# Mutating a minibinder against a glyoxalase-family domain

A tryptophan in a loop marks one end of this binding site, which runs from there across a set of strands. The target is a glyoxalase/fosfomycin resistance/dioxygenase domain-containing protein from the Patescibacteria group. Every structure and effect described here comes from computer prediction, not measurement.

Target sequence: MDTIQSIYLSFDGKAKEAMEYYQSILGGTLRLQTYGEVMGEKDIQYKDRIIHAYLEHSKILIIARDAHPKYNILAEAPETTHARIASPDETMLSYYFTKLSKGGRVDMPLSRQVWGDAYGMLTDKFGVPWIINIFATEVPTYREKTHVA

Starting binder sequence: MTEPERYEELKEIFADFLEEALNSGEISTSEAREIMQDFLVELKEGKVNGLDSDELKEYLEELIEKHQ

In silico complex, binder last:
């Protein structure tokens, strides 16, 4: 199954900086398009702002943009959007949690639940909230509750 | 109370209810995973932050029904 984990983020002028930061942590291919390039924006304050940014890595796709006063001004602050990554890869996701929380805050530490998964919440230095879920690998720490007949 | 402290309190209460549902056989491990994921999204979005313990249990029952 090739399920893509898609994350949509809105910023107020920091989309390029944020996406380059995410690329430095997650890896992958980053593409950036400005309002100047796509919409012909000529105002020097907005022409270099990001209308679309795409970071693709494996099964993760992060899409971002900067708000613009004339185009879809209803773009939300980062705190109203969430980003979620879920995988059985404990080493990778623990690394992401640590790096994404640097300069931000840990809202809920990574901790294991009785069924074996670990969950954590953080807000990164750009104000983006993240939920990290590490799936239990191979053997659950908790038995299924169906009785053997 | 700070927001991180509130998140952790609510998560602990909810996880305890989930553990009870697991132990009783009401839900499977895969259902608990899906329910916790949904809960954490709602918690981050501020939709459940005002709930007390009884209201969280009612909310859990709604999530169980949704995932069955």
């Amino acid at each position: 199954m090739d399920t893509i984990q898609s994350i949509y983020l809105s910023f107020d002028g920091k989309a390029k900086e944020a996406m380059e930061y995410y690329q430095s942590i997650l890896g992958g291919t980053l593409r950036l398009q400005t309002y100047g390039e796509v919409m012909g924006e000529k105002d020097i304050q907005y022409k270099d702002r990001i209308i679309h940014a795409y970071l693709e890595h494996s099964k993760i796709l992060i899409i971002a943009r900067d708000a613009h006063p004339k185009y879809n001004i209803l773009a939300e602050a980062p705190e109203t959007t969430h980003a979620r990554i879920a995988s059985p890869d404990e080493t990778m996701l623990s690394y992401y949690f640590t790096k994404l929380s640097k300069g931000g805050r840990v809202d809920m530490p990574l901790s294991r639940q009785v069924w074996g998964d670990a969950y954590g919440m953080l807000t990164d230095k750009f104000g983006v909230p993240w939920i990290i879920n590490i799936f239990a690998t191979e053997v659950p720490t908790y038995r299924e509750k169906t009785h053997v007949a | 109370m700070t927001e991180p402290e509130r998140y952790e309190e609510l998560k602990e209460i909810f996880a305890d209810f989930l553990e009870e549902a697991l132990n009783s056989g009401e839900i499977s491990t895969s259902e608990a995973r899906e329910i916790m994921q949904d809960f954490l999204v709602e918690l981050k979005e501020g939709k459940v932050n005002g709930l007390d313990s009884d209201e969280l249990k009612e909310y859990l029952e709604e999530l169980i029904e949704k995932h069955q």

The binder has 68 residues, and its first two helices face the target. All target residues discussed are numbered above 80, so lower numbers belong to the binder. Each mutant is made from, and compared with, the best design so far, called the working design.

1. What would you expect L40Y to do to binding? It is predicted to weaken it greatly. Leu40, in helix 2, rests against the target's Met108, Tyr119, Met121 and Ile131, whereas the mutant cannot be placed with confidence. Tyrosine may be too bulky or polar for this largely hydrophobic patch. Leucine stays.

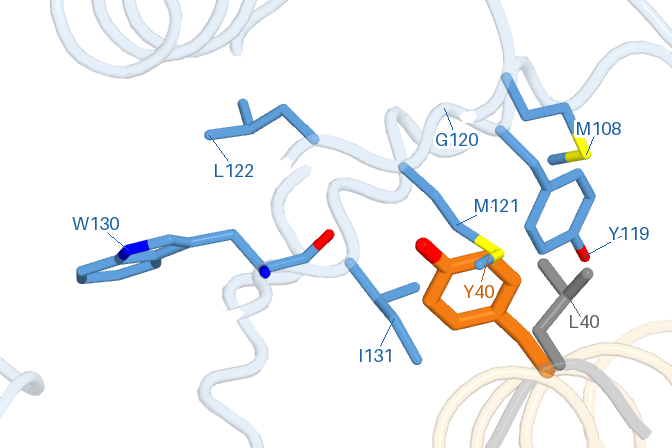
L40Y overlaid on the earlier pose near Met108, Tyr119, Met121 and Ile131, with the old side chain gray, the new one orange and target residues blue. In every panel, a dashed line is a polar contact in that particular model; the discussion ignores those that don't recur across predictions.

2. If the binder carried K11F, would binding get stronger? Yes, according to the prediction. Lys11, in helix 1, touches Met108 and hydrogen-bonds to Ser111. Phenylalanine gives up that bond but lies against Met108, Gln113 and Tyr119, while Met36 loses Gln113 and Leu40 loses Met108. A nonpolar ring probably suits this surface better than a charged chain. K11F enters the working design.

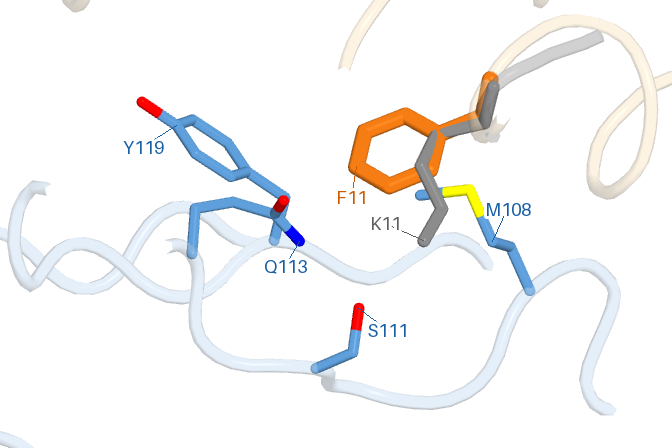
K11F with the target's Met108, Ser111, Gln113 and Tyr119.

3. Does E19L/R33F impair binding? Yes, predicted binding is impaired. Glu19, in helix 1, touches Val114, and Arg33, in helix 2, forms a salt bridge with Asp117 and leans on Phe135. The mutant has no reliable bound arrangement. Phenylalanine cannot make that salt bridge, a plausible cause, but the two mutations are not separated here. Both are dropped.

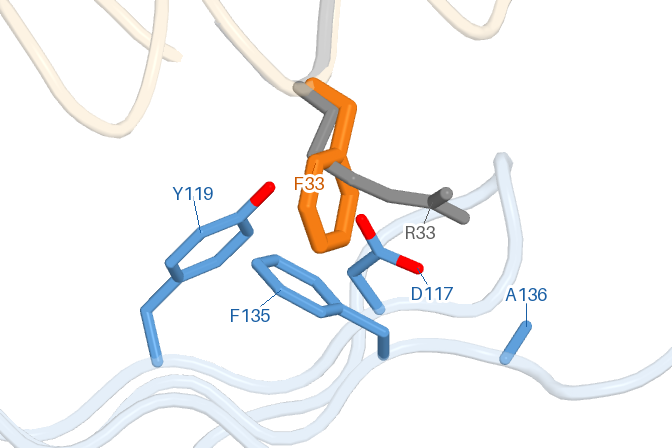
R33F overlaid on the earlier pose near Asp117, Tyr119, Phe135 and Ala136.

4. Is the interaction likely to be reinforced by R33Q? No, it is predicted to be badly undermined. Again the binder's placement becomes uncertain. Glutamine is polar, but it is shorter than arginine and uncharged, which suggests that polarity alone cannot replace the pairing with Asp117. Arg33 stays.

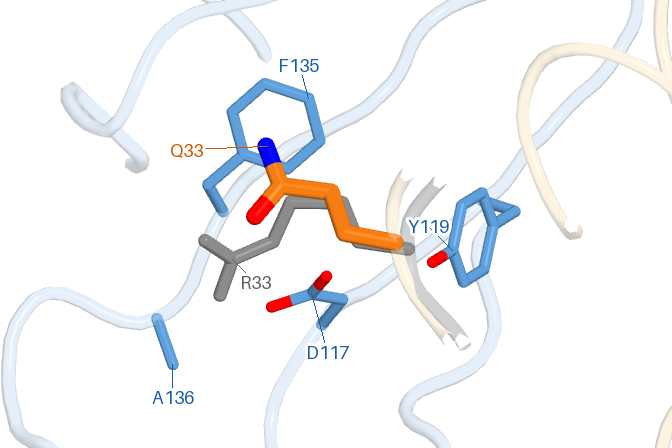
R33Q overlaid on the earlier pose near Asp117, Tyr119, Phe135 and Ala136.

5. Will the target be bound less tightly after F11K/E31D? Yes, less tightly in the model. The restored lysine keeps Met108 but loses Gln113 and Tyr119. Elsewhere, Leu40 gains Met108 and Met121, and Gln37 hydrogen-bonds to Arg84. Position 31, in helix 2, makes no consistent contact as either acid, so losing the ring is the likelier cause, in line with mutant 2. Neither mutation is kept.

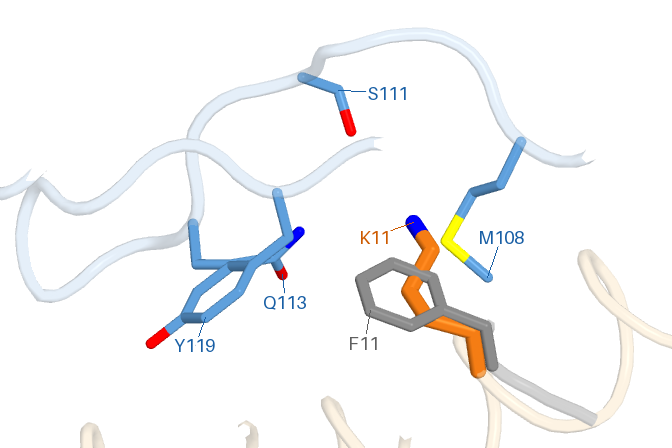
F11K with the target's Met108, Ser111, Gln113 and Tyr119.

6. What would you expect from Q37E/K44Q? Binding is predicted to strengthen. In helix 2, Gln37 lies against Phe135, whereas glutamate only grazes Arg84, Asn133 and Phe135. Gln44 keeps the lysine's contacts with Met121, Pro129 and Ile131, but trades a salt bridge to Asp107 and a hydrogen bond to Thr123 for a bond to the Trp130 backbone. An acid near Arg84 may help, though neither mutation can be credited alone. Both are carried forward.

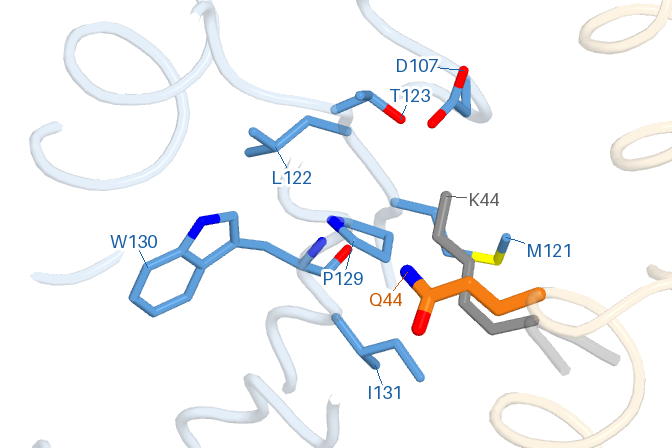
K44Q with the target's Asp107, Met121, Thr123, Pro129, Trp130 and Ile131.

7. Would the binder hold more strongly with R33W? No, its predicted hold is far weaker. No dependable complex emerges. Tryptophan could in principle cover Phe135 as arginine does, but it offers Asp117 no charge. All three replacements of Arg33 share that lack, so the salt bridge probably matters. Arginine stays.

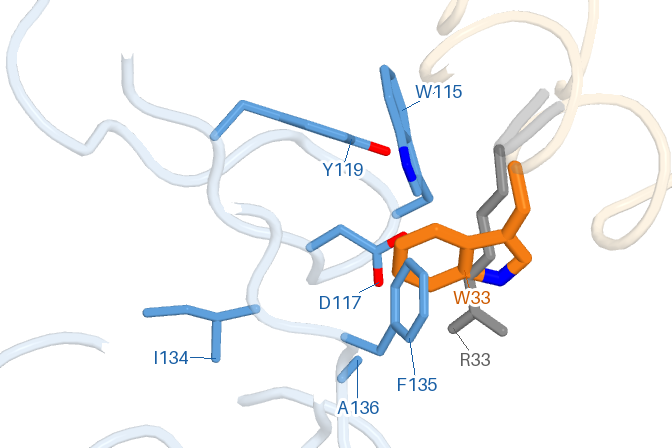
R33W overlaid on the earlier pose near Trp115, Asp117, Tyr119 and Phe135.

8. Does E3L impair binding? No, predicted binding is left about intact. Glu3, early in helix 1, pairs with Arg105 in the starting design, but it has no lasting target contact in the working design, and neither does leucine. There seems to be little here to gain or lose, and the mutation is not adopted.

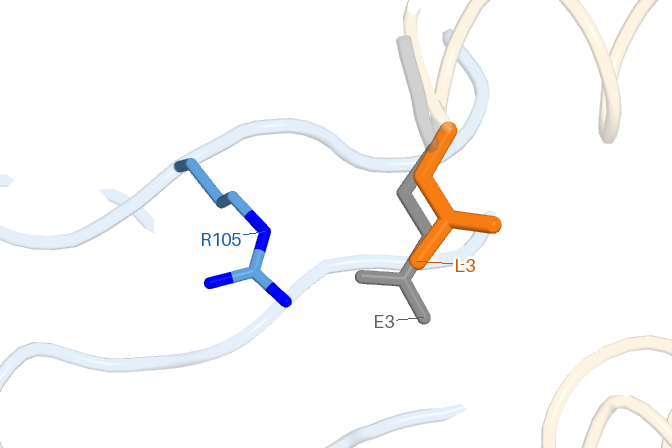
E3L with the target's Arg105.

9. Is T29K likely to reinforce the interaction? Yes, the predicted gain is large. Threonine and lysine at this helix 2 position both touch Trp115, but the binder settles differently. Tyr7 moves from Asp107 and Met121 to Thr81 and His82, and Phe11 exchanges Gln113 for Met121. Lysine's long chain and positive tip can suit a tryptophan ring, though the contacts alone do not explain the size of the gain. T29K joins the working design.

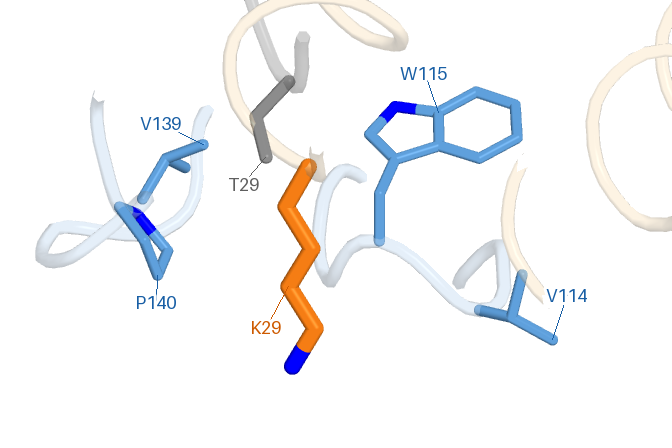
T29K with the target's Val114, Trp115, Val139 and Pro140.

10. Will the target be held less tightly after L43K? Yes, much less tightly, the model predicts. Leu43, in helix 2, hydrogen-bonds through its backbone to Thr81, while lysine has no regular contact. The binder moves, Tyr7 leaves Thr81 and His82, and Phe11 loses Tyr119. Since lysine has the same backbone, the effect is probably indirect, perhaps through poorer packing between the binder's helices. Leucine stays.

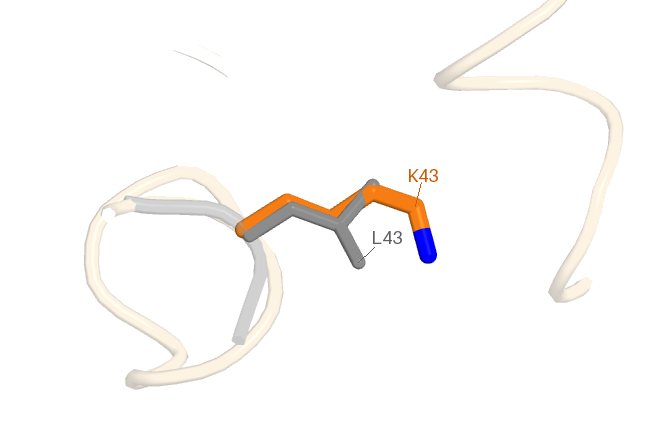
L43K, with the old binder overlaid on the new pose and no target residue near enough to draw.

11. What might F11Q/S30E do to binding? It is predicted to weaken it sharply. Gln11 retains Met108 but not the ring's contacts with Tyr119 and Met121. Ser30, in helix 2, touches Thr141, and glutamate does not. The binder repositions, taking Tyr7 off Thr81 and His82, and Leu22 off Val114. A polar residue probably fits position 11 poorly, but either mutation could be responsible. Both are discarded.

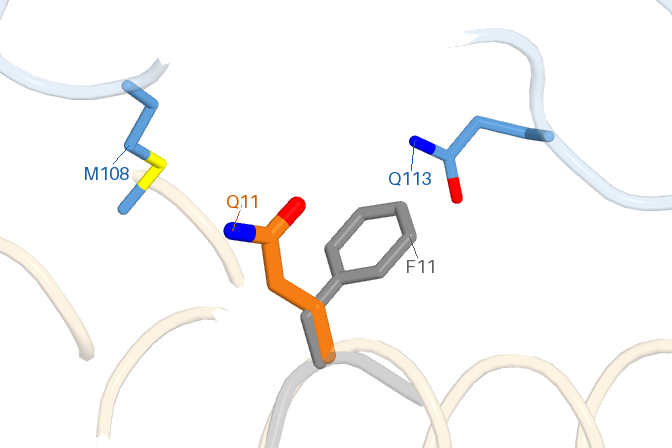
F11Q, with the old binder overlaid on the new pose, near Met108 and Gln113.

12. If the binder carried Q44K, would binding get stronger? No, it is predicted to get much weaker. Gln44 now makes a backbone-to-backbone hydrogen bond with Thr81 and also bonds to the His82 backbone and to Arg84. Lysine returns to Asp107, Met121, Thr123 and Pro129, and Tyr7 slides back to its earlier partners. Even with its salt bridge restored, lysine seems to favor a poorer arrangement, possibly because Arg84 repels it. Gln44 stays.

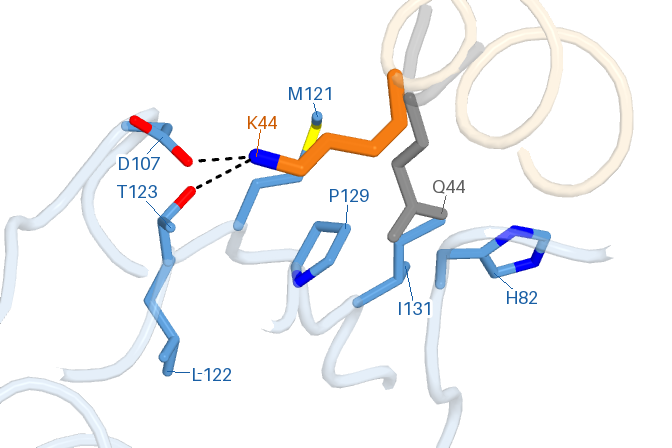
Q44K, with the old binder overlaid on the new pose, near His82, Asp107, Met121, Thr123 and Pro129.

13. Does E8A/E45A impair binding? No, it improves predicted binding. Glu8, in helix 1, sits close to the similarly charged Asp107. Alanine nestles against that residue instead, and Glu12 gains contact with Met108. Position 45, in helix 2, has no consistent contact before or after. Relief of repulsion at position 8 is the natural reading, though it is not tested alone. Both mutations enter the working design.

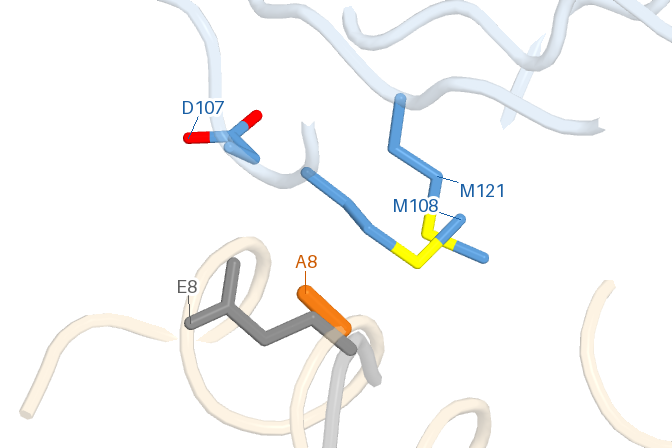
E8A with the target's Asp107, Met108 and Met121.

14. Is the interaction likely to be reinforced by L18Y? No, the model has it severely undermined. Leu18, in helix 1, lies against Trp115. Tyrosine loses that contact, and Met36 loses Tyr119. The larger, rigid ring probably cannot fit where leucine does, so an aromatic partner on the target is no guarantee that an aromatic residue will suit. Leu18 stays.

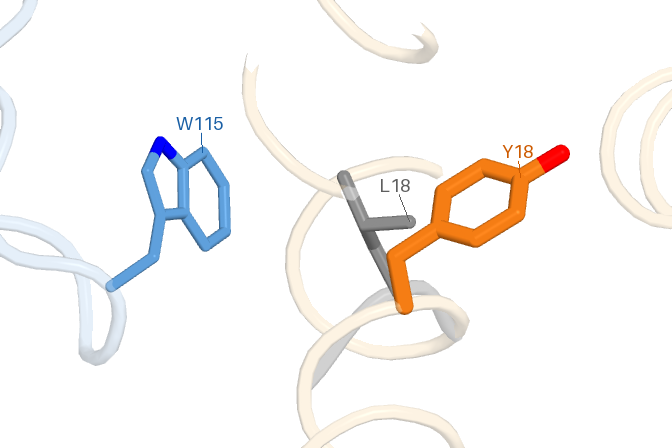
L18Y with the target's Trp115.

15. Will the target be bound less tightly after F11M/E34N? Yes, far less tightly by prediction. Methionine keeps Met108 and Tyr119 but exchanges Met121 for Gln113. In helix 2, Asn34 loses the salt bridge that Glu34 makes with Arg143. The binder changes position, pulling Tyr7 from Thr81 and His82, and Ala8 from Asp107. The lost charge pair is a suspect, but this mutant cannot divide the blame. Neither mutation is kept.

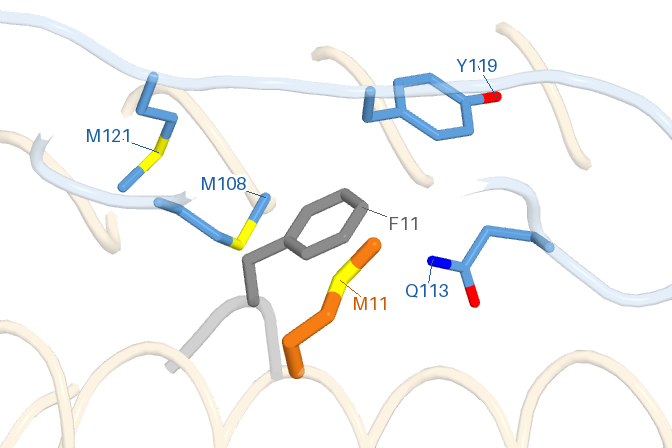
F11M with the target's Met108, Gln113, Tyr119 and Met121.

16. What would you expect F11L/E37S to do? It is predicted to weaken binding greatly. Leucine reaches Met108 and Met121 but not Tyr119. Glu37 by now forms a salt bridge with Arg84, whereas serine merely brushes Arg84 and Phe135. Gln44 also loses Ile131. Less nonpolar coverage and a missing charge pair could each contribute. Both mutations are set aside.

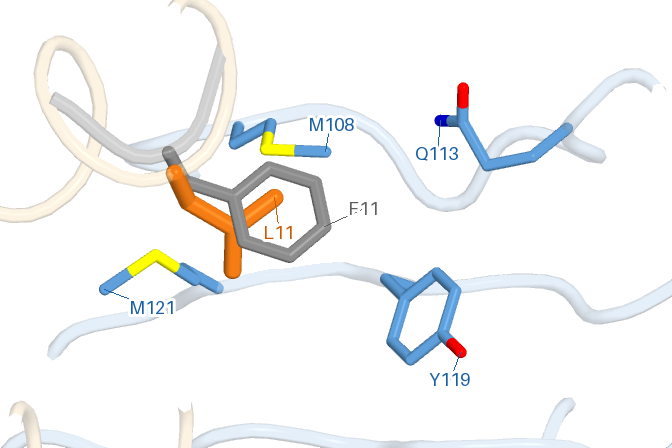
F11L with the target's Met108, Gln113, Tyr119 and Met121.

17. Would binding get stronger with A8H/E19A? No, predicted binding stays about the same. Where Ala8 touches Asp107, histidine hydrogen-bonds to its backbone and meets Met108. Ala19 only skims Val114 and Trp115, in place of the glutamate's firmer contact with Val114. Pro4 gains Asp107, while Glu12 loses Met108 and Gln44 loses Ile131. Both positions may be tolerant, or the effects may cancel. The working design is unchanged.

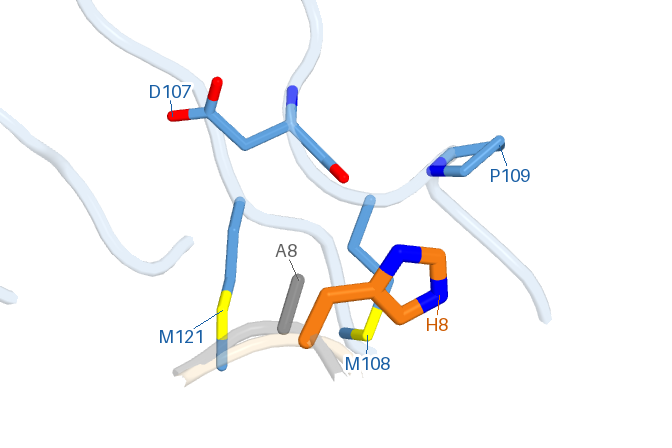
A8H with the target's Asp107, Met108, Pro109 and Met121.

18. Does F11M impair binding? No, predicted binding is essentially intact. Methionine covers Met108, Tyr119 and Met121 just as phenylalanine does, although Leu40 loses touch with Arg84. A long nonpolar chain apparently serves as well as a ring. This points to E34N, alone or in combination with F11M, as the source of the loss in mutant 15. Phe11 stays.

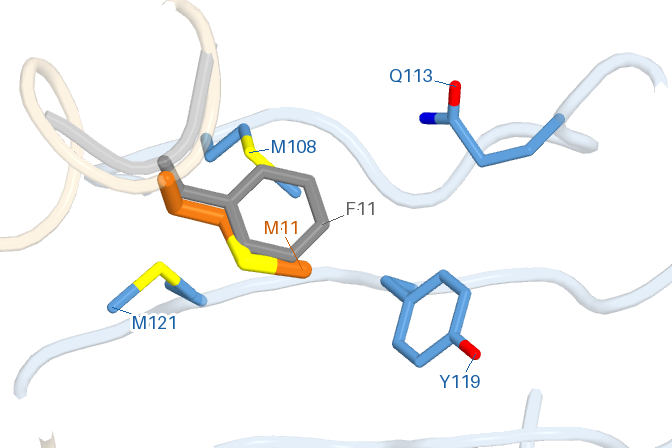
F11M with the target's Met108, Gln113, Tyr119 and Met121.

The best design overall is mutant 13, which carries E8A/K11F/T29K/Q37E/K44Q/E45A. Its interface is modelled with confidence, and it is predicted to bind far better than the starting design.

Final binder sequence: MTEPERYAELFEIFADFLEEALNSGEISKSEAREIMEDFLVELQAGKVNGLDSDELKEYLEELIEKHQ

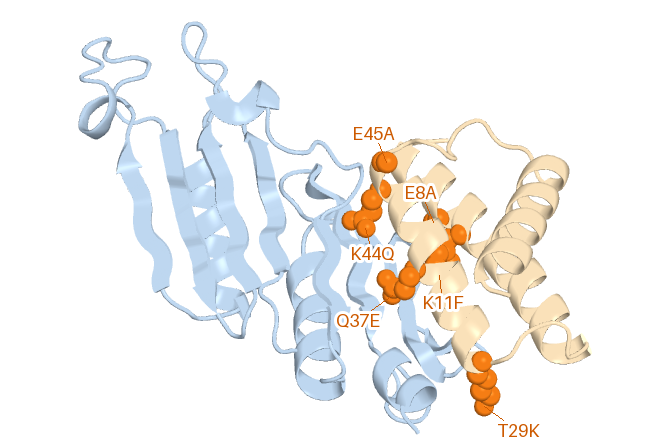
The final complex, with the target pale blue, the binder pale orange and side chains that differ from the start shown as orange spheres.

What does this target want from a binder? The predictions favor covering two nonpolar areas. Trp115 is surrounded by the binder's Leu18, Leu22, Lys29, Ala32 and Met36, with leucine preferred to tyrosine at 18 and lysine to threonine at 29. The strand surface of Met108, Tyr119 and Met121 takes phenylalanine or methionine at 11, with Leu40 also against Tyr119.

They also favor matching charges along helix 2: Arg33 with Asp117, Glu34 with Arg143 and Glu37 with Arg84. The evidence is strongest for Arg33 and weakest for Glu37, which is never changed alone. At the end of the site, they favor Leu43 and a neutral Gln44, in an arrangement that sets these residues and Tyr7 against the loop bearing Thr81 and His82.

The predictions argue against tyrosine at 18 or 40, lysine at 11, 43 or 44, replacing Arg33 and, more tentatively, an acid at position 8 beside Asp107.